# Side-chain swaps in a nanobody against a Tylenchomorpha TPR domain protein

A lone tryptophan sits on a helix at the binding site of this target, the IFT80/172/WDR35 TPR domain-containing protein from Tylenchomorpha. The sequence used may represent a single domain.

Target: MVNLAMFKFDRALELALKSNSHLDTVLGYRQRFLEQTGRRETDPKFLKHLSQVEIDWPHIREKIQEDEEKERRAR

Starting nanobody: QVQLQESGGGLVQAGGSLRLSCVASGRDASLDNAVWFRQAPGKERKFVAAIAGENTEYAESVKGRFTISRDNAKNTVHLQMNSLKPEDTAVYYCHSIDLRRAESYWGKGTQVTVSS

Here is the predicted structure of the unmutated complex.
Amino acid sequence: MVNLAMFKFDRALELALKSNSHLDTVLGYRQRFLEQTGRRETDPKFLKHLSQVEIDWPHIREKIQEDEEKERRAR
Amino acid sequence: QVQLQESGGGLVQAGGSLRLSCVASGRDASLDNAVWFRQAPGKERKFVAAIAGENTEYAESVKGRFTISRDNAKNTVHLQMNSLKPEDTAVYYCHSIDLRRAESYWGKGTQVTVSS
């Protein structure tokens, strides 16, 4: 299960990089997955892919906070 | 906040070995993951190796020659570089990503020079 989830994230990241879109969604989903399962990042292939691009961390932080607020309100 | 410091670089003859270290310090410092990059003058930064948990990943050009490892007790990551070649000459950078905080940390780099 864990290896399958990591494989899906690797593929999603590759697709986001090729399409130059949705990187904030992929990273936001990954962050939430690790937070909700209490896990630390254990996939160096994911880190390798991330490290090959310039990441707009301020934008990613905004996306994560926005998604958390939407979930809080929907409850 | 978190600061990374590389060490262990220097001048070595081709075929030689070096062992780089990356030490994390600062508030809540931890090296759960680390990535080594290298950058030769006038060239793009290139991936060398990564470690996360018990898993590792290597660039094809260094497989079998370089080994990345982590010492959690010392908040230190090492890169053991064997069978060095002139094309390994570069500044080596340590990088860590804290995805939960959406932050990344860089060291200042350590020079590795391999003479032929």

Every structure and effect was a computational prediction, and nothing was measured in a laboratory. Numbering is sequential along each chain, not by an antibody scheme.

Of the nanobody's three binding loops, CDR1 initially met target Arg40 and Leu47, CDR2 covered target Thr42, Pro44 and Lys45, and CDR3 gathered around target Trp57. Each mutant was built from and compared with the best design so far, called the reference.

## 1. R100D

The swap R100D was made in CDR3, and the predicted outcome was a decline in binding. Binder Arg100 had only grazed target Gln31, Leu34, Glu35 and Arg39. An aspartate may have been repelled by target Glu35, but the mutant could not be placed reliably enough to tell. The starting design remained the reference.

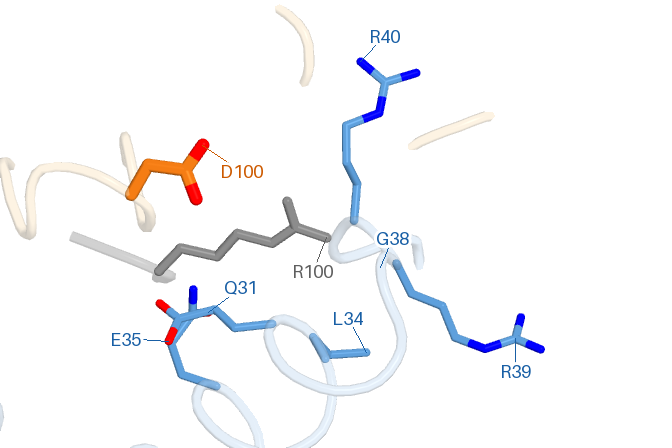
R100D near target Gln31, Leu34, Glu35 and Arg39, with the old side chain gray, the new one orange and target residues blue. These views use one predicted model apiece and draw its polar contacts as dashes; the description keeps to bonds found in a majority of the models.

## 2. I51V

With I51V, predicted binding stayed about level. This CDR2 residue skimmed target Pro44 and Leu47 as either isoleucine or valine, so the missing methyl group probably mattered little. Binder Ala102 gained a contact with target Ile60 without evident benefit, and the swap was not kept.

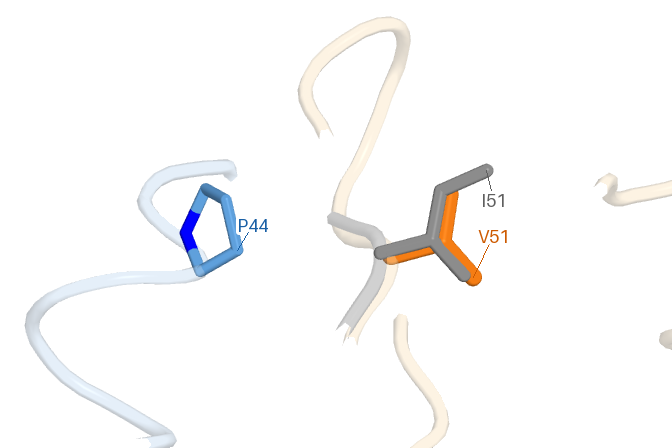
I51V beside target Pro44.

## 3. G53A/L99F/A102W

G53A/L99F/A102W rendered the nanobody a stronger predicted binder than the reference. In CDR3, Ala102 had rested against target Trp57 and Arg61. Trp102 kept those contacts and the backbone hydrogen bond to Arg61, extended over target Gly28, Gln31, Glu35, Ile60 and Ile64, and hydrogen-bonded to Glu35. Binder Phe99 retained leucine's contacts with target Gln31 and Trp57 while exchanging Arg30 for Glu41 and Leu47. In CDR2, Ala53 settled against target Thr42, which glycine had scarcely reached.

Binder Ile97 lost its packing on target Leu47, as did binder Ser104 on target Trp57. The broad indole ring plausibly helped outweigh these losses, although this mutant could not separate the three swaps. All were carried into the new reference.

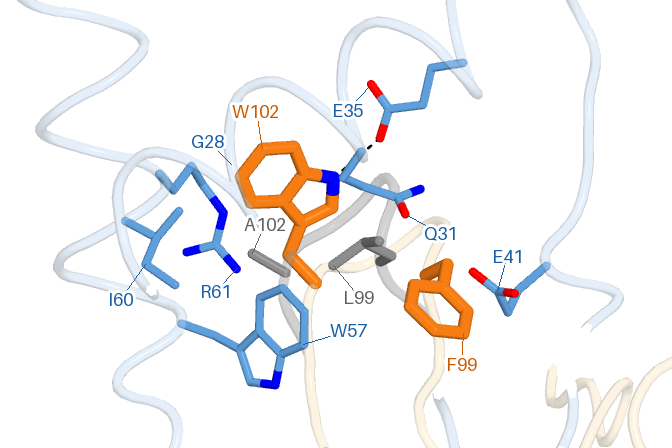
A102W and L99F among target Gly28, Gln31, Glu35, Glu41, Trp57, Ile60 and Arg61.

## 4. V35T/E103S/S104N

Against the reference, V35T/E103S/S104N lost on predicted affinity. In CDR1, Val35 had packed against target Leu47, whereas the more polar threonine hardly met it. In CDR3, position 103 stayed at the fringe of target Trp57, and Asn104 kept serine's hydrogen bond to that tryptophan while adding one to the backbone of target Ile55. Lost hydrophobic contact or lost charge may have outweighed the new bond.

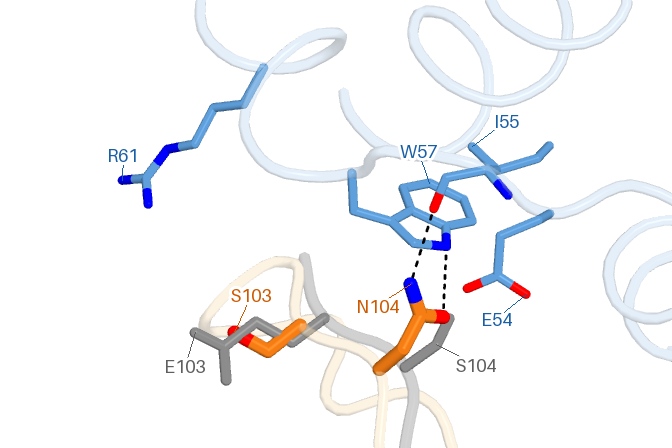
S104N and E103S near target Glu54, Ile55, Trp57 and Arg61.

## 5. E103Q

E103Q yielded a binder expected to grip the target less firmly than the reference. Both side chains made only glancing contact with target Trp57, but neighbouring binder Trp102 lost its packing against target Ile64. The negative charge may have helped position CDR3, an effect the residue's own contacts did not reveal.

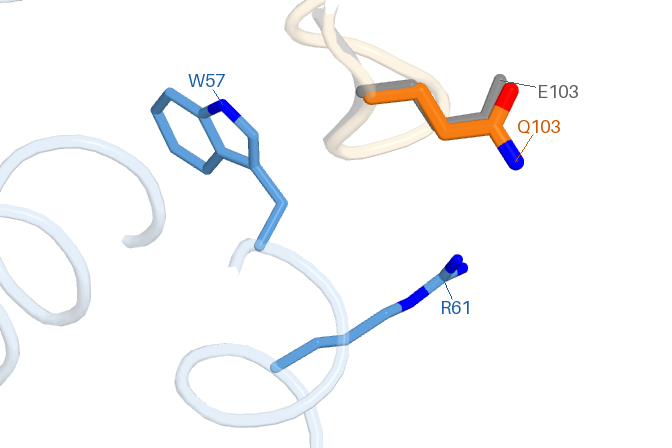
E103Q beside target Trp57 and Arg61.

## 6. V35Y

V35Y was introduced into CDR1, and the computed result was a steep decline in binding. Valine had fitted against target Leu47, while the tyrosine mutant gave no dependable pose. The large ring probably lacked room at this part of the interface.

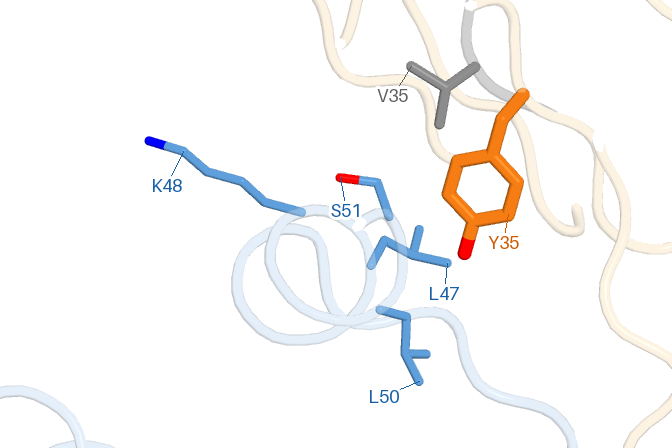
V35Y with target Leu47, Lys48, Leu50 and Ser51.

## 7. D32Y/A52S/I97L

For D32Y/A52S/I97L, modelled binding went down. In CDR1, Tyr32 lay against target Arg40 and Glu41 but gave up aspartate's salt bridge to Arg40. In CDR2, Ser52 traded alanine's packing on target Thr42, Pro44 and Leu47 for a hydrogen bond to the Thr42 backbone. In CDR3, Leu97 kept target Leu50 but met Leu47 in place of Trp57.

Binder Arg100 also came close to target Arg40. Replacing an attractive charge pair with a repulsive one was a plausible cost, though no swap was tested alone.

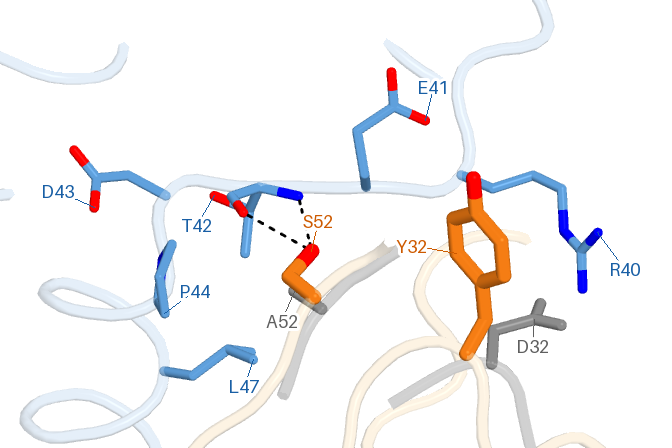
A52S and D32Y along target Arg40, Glu41, Thr42, Pro44 and Leu47.

## 8. H95N

H95N left the nanobody less potent in predicted binding than the reference. At the base of CDR3, His95 had both packed against and hydrogen-bonded to target Ser51, and asparagine kept only the bond. Despite new contacts elsewhere, binder Ile97 and Phe99 came off target Trp57, and binder Trp102 off target Ile64. The histidine ring may therefore have supported the loop.

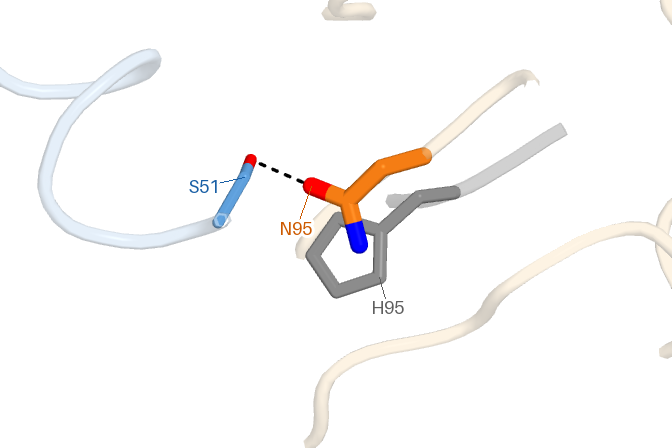
H95N beside target Ser51.

## 9. E57D

Against the reference, E57D won on predicted affinity. In CDR2, Glu57 had lain against target Pro44 and Lys45. Aspartate, shorter by one methylene, kept the Pro44 contact and formed a salt bridge with target Lys48, suggesting that the same charge was now better placed.

In the binder framework, Glu44 gained a hydrogen bond to target Gln52 and Arg45 a backbone hydrogen bond to target Ser51. Binder Ile97 and Phe99 lost packing on target Leu50 and Trp57, respectively. This mutant became the reference.

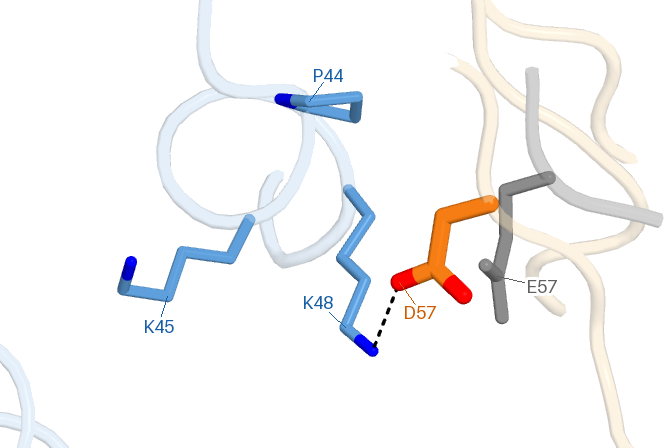
E57D with target Pro44, Lys45 and Lys48.

## 10. A50D/A52L/E103V

A50D/A52L/E103V produced a binder predicted to hold the target far less firmly, and no credible pose emerged. In CDR2, Ala50 had brushed target Pro44 and Ala52 had sat against target Thr42 and Pro44, while CDR3 Glu103 had bordered target Trp57. A buried charge, crowding by leucine or removal of the glutamate could each have contributed.

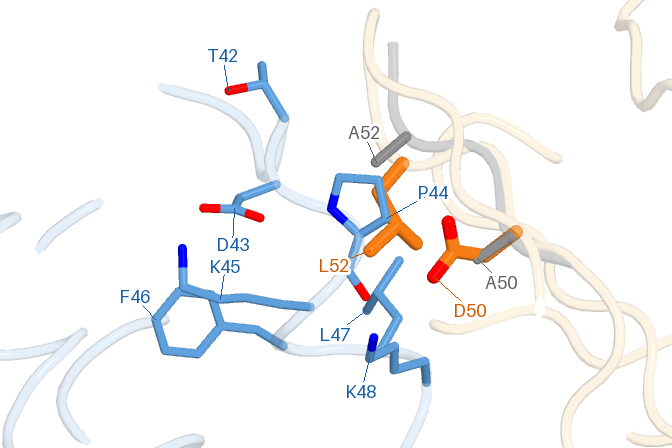
A52L and A50D, with the mutant laid onto the earlier design's pose, near target Thr42, Pro44, Leu47 and Lys48.

## 11. I97V

The swap I97V was made in CDR3, and predicted binding declined. Valine still met target Trp57, and binder Phe99 regained contact with it, but the framework hydrogen bonds to target Ser51 and Gln52 disappeared. The shorter side chain may have altered how the nanobody sat, since its own contact did not explain the loss.

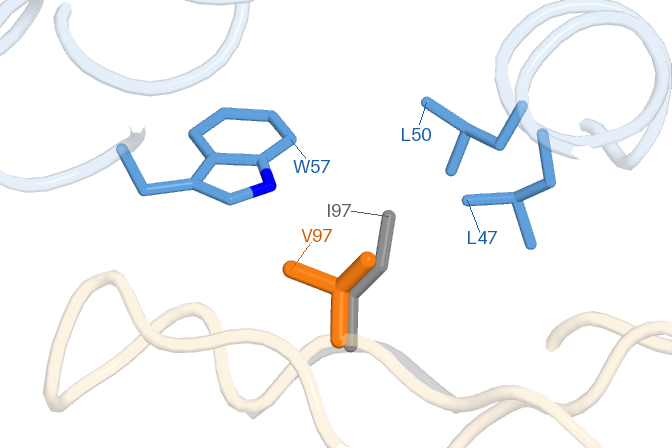
I97V among target Leu47, Leu50 and Trp57.

## 12. F99K

With F99K, computed binding fell sharply. In CDR3, Phe99 had pressed against target Gln31, Glu41 and Leu47, whereas lysine merely skirted target Gln31, Arg39 and Arg40. Binder Trp102 also lost packing on target Glu35. The likely costs were the missing hydrophobic ring and a positive charge near the target's arginines.

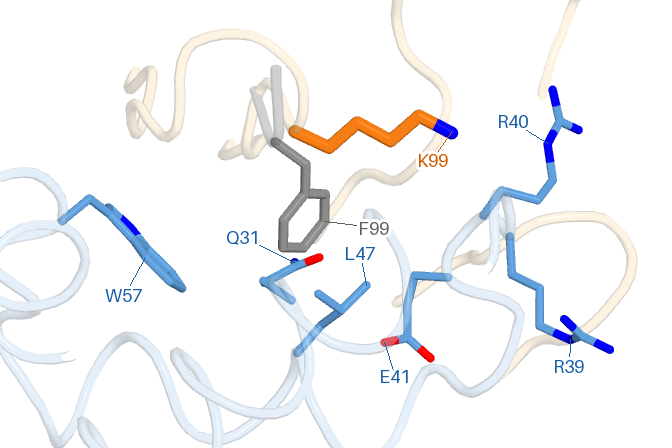
F99K with target Gln31, Arg39, Arg40, Glu41 and Leu47.

## 13. V35L/N55D/F99S

V35L/N55D/F99S made the nanobody a much weaker predicted binder than the reference, with no trustworthy pose. Binder Val35 and Phe99 had both contacted target Leu47, and CDR2 Asn55 had hydrogen-bonded to the target Thr42 backbone and rested on Pro44. Loss of the phenyl ring would fit the F99K result, but leucine's extra bulk or aspartate's inability to donate a side-chain hydrogen bond may also have mattered.

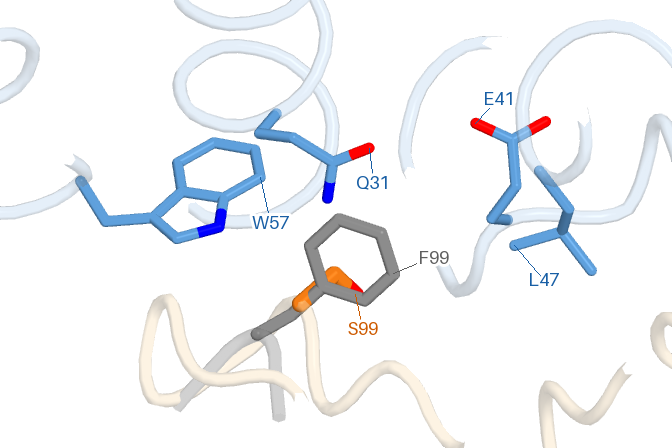
F99S with target Gln31, Glu41, Leu47 and Trp57.

## 14. S104R

Compared with the reference, S104R lost on modelled affinity. In CDR3, Ser104 had only lightly touched target Trp57. Arginine formed a salt bridge with target Glu54 and hydrogen bonds to the backbone of target Leu50 and Val53. However, the pose shifted, separating binder Phe37 from target Leu50 and binder Glu44 from target Gln52. The new polar bonds apparently did not repay that rearrangement.

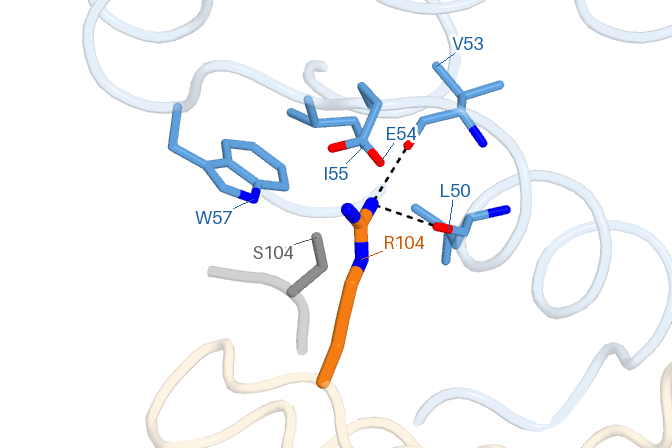
S104R near target Leu50, Val53, Glu54 and Trp57.

## 15. W102K

W102K gave a binder expected to grip far less firmly than the reference. In CDR3, Trp102 had spanned target Gly28, Gln31, Arg32 and Glu35 on one helix and Trp57, Arg61 and Ile64 on another. Lysine formed a salt bridge with target Glu35 but packed only against Trp57. A slender charged chain seemingly could not replace the indole's surface.

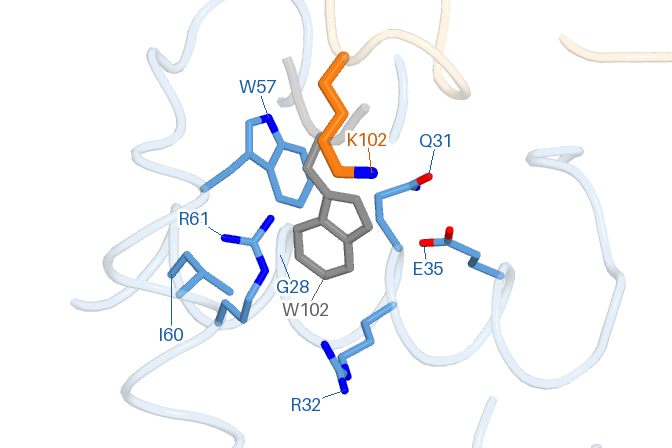
W102K among target Gly28, Gln31, Arg32, Glu35, Trp57 and Arg61.

## 16. W102R

W102R was made at the same position, and the predicted outcome was a large decline. Arginine likewise paired with target Glu35 and lay against Trp57, but lost the wider packing and brought its charge close to target Arg61. Together, the two mutants suggested that filling this space mattered more than a salt bridge.

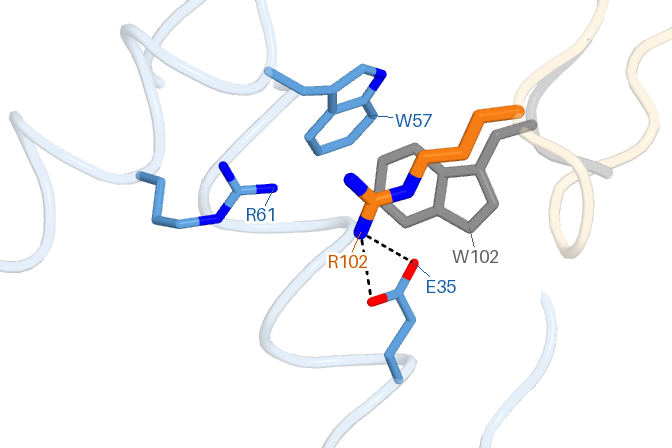
W102R, with the old binder laid onto the new pose, beside target Glu35, Trp57 and Arg61.

## 17. A50V

For A50V, predicted binding went up. In CDR2, Ala50 had hardly reached target Pro44, whereas valine packed against both Pro44 and Leu47. Its added methyl groups probably filled a small hydrophobic gap, outweighing the lost contact between binder Asp57 and target Pro44. The swap was kept.

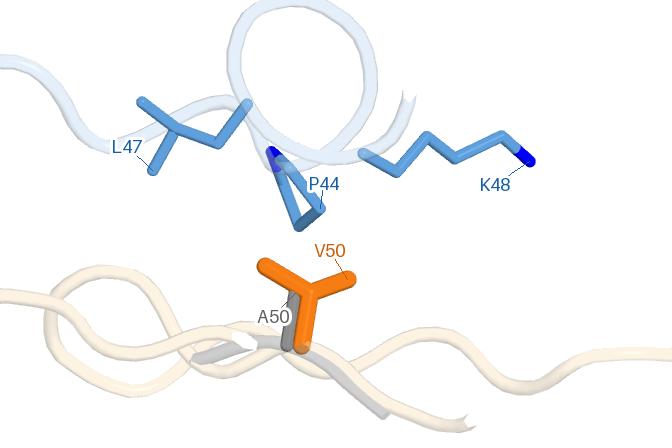
A50V with target Pro44, Leu47 and Lys48.

## The final design and the target's preferences

The best design was A50V/G53A/E57D/L99F/A102W. It had a confidently modelled interface and was predicted to bind far better than the starting nanobody.

Final nanobody: QVQLQESGGGLVQAGGSLRLSCVASGRDASLDNAVWFRQAPGKERKFVAVIAAENTDYAESVKGRFTISRDNAKNTVHLQMNSLKPEDTAVYYCHSIDFRRWESYWGKGTQVTVSS

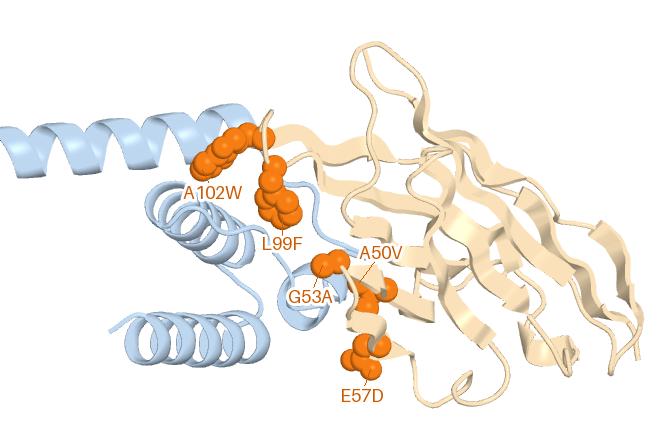
The final complex, with the target pale blue, the binder pale orange and the side chains changed by A50V/G53A/E57D/L99F/A102W as orange spheres.

The predictions favored two aromatic side chains in CDR3. Binder Trp102 bridged the target helices bearing Glu35 and Trp57, and binder Phe99 covered target Gln31, Glu41 and Leu47. Around target Thr42, Pro44 and Leu47, they favored compact nonpolar residues: valines at binder positions 35 and 50, and alanines at 52 and 53, although the alanines were never tested singly. A short acid at binder position 57 suited target Lys48. Binder Asp32 paired with target Arg40 and binder Asn55 bonded to the target Thr42 backbone, while binder His95, Ile97, Arg100, Glu103 and Ser104 each outperformed the single swap tried there.

The predictions disfavored positive residues in place of either aromatic, a bulky ring at binder position 35, and new polar bonds that came at the expense of existing packing.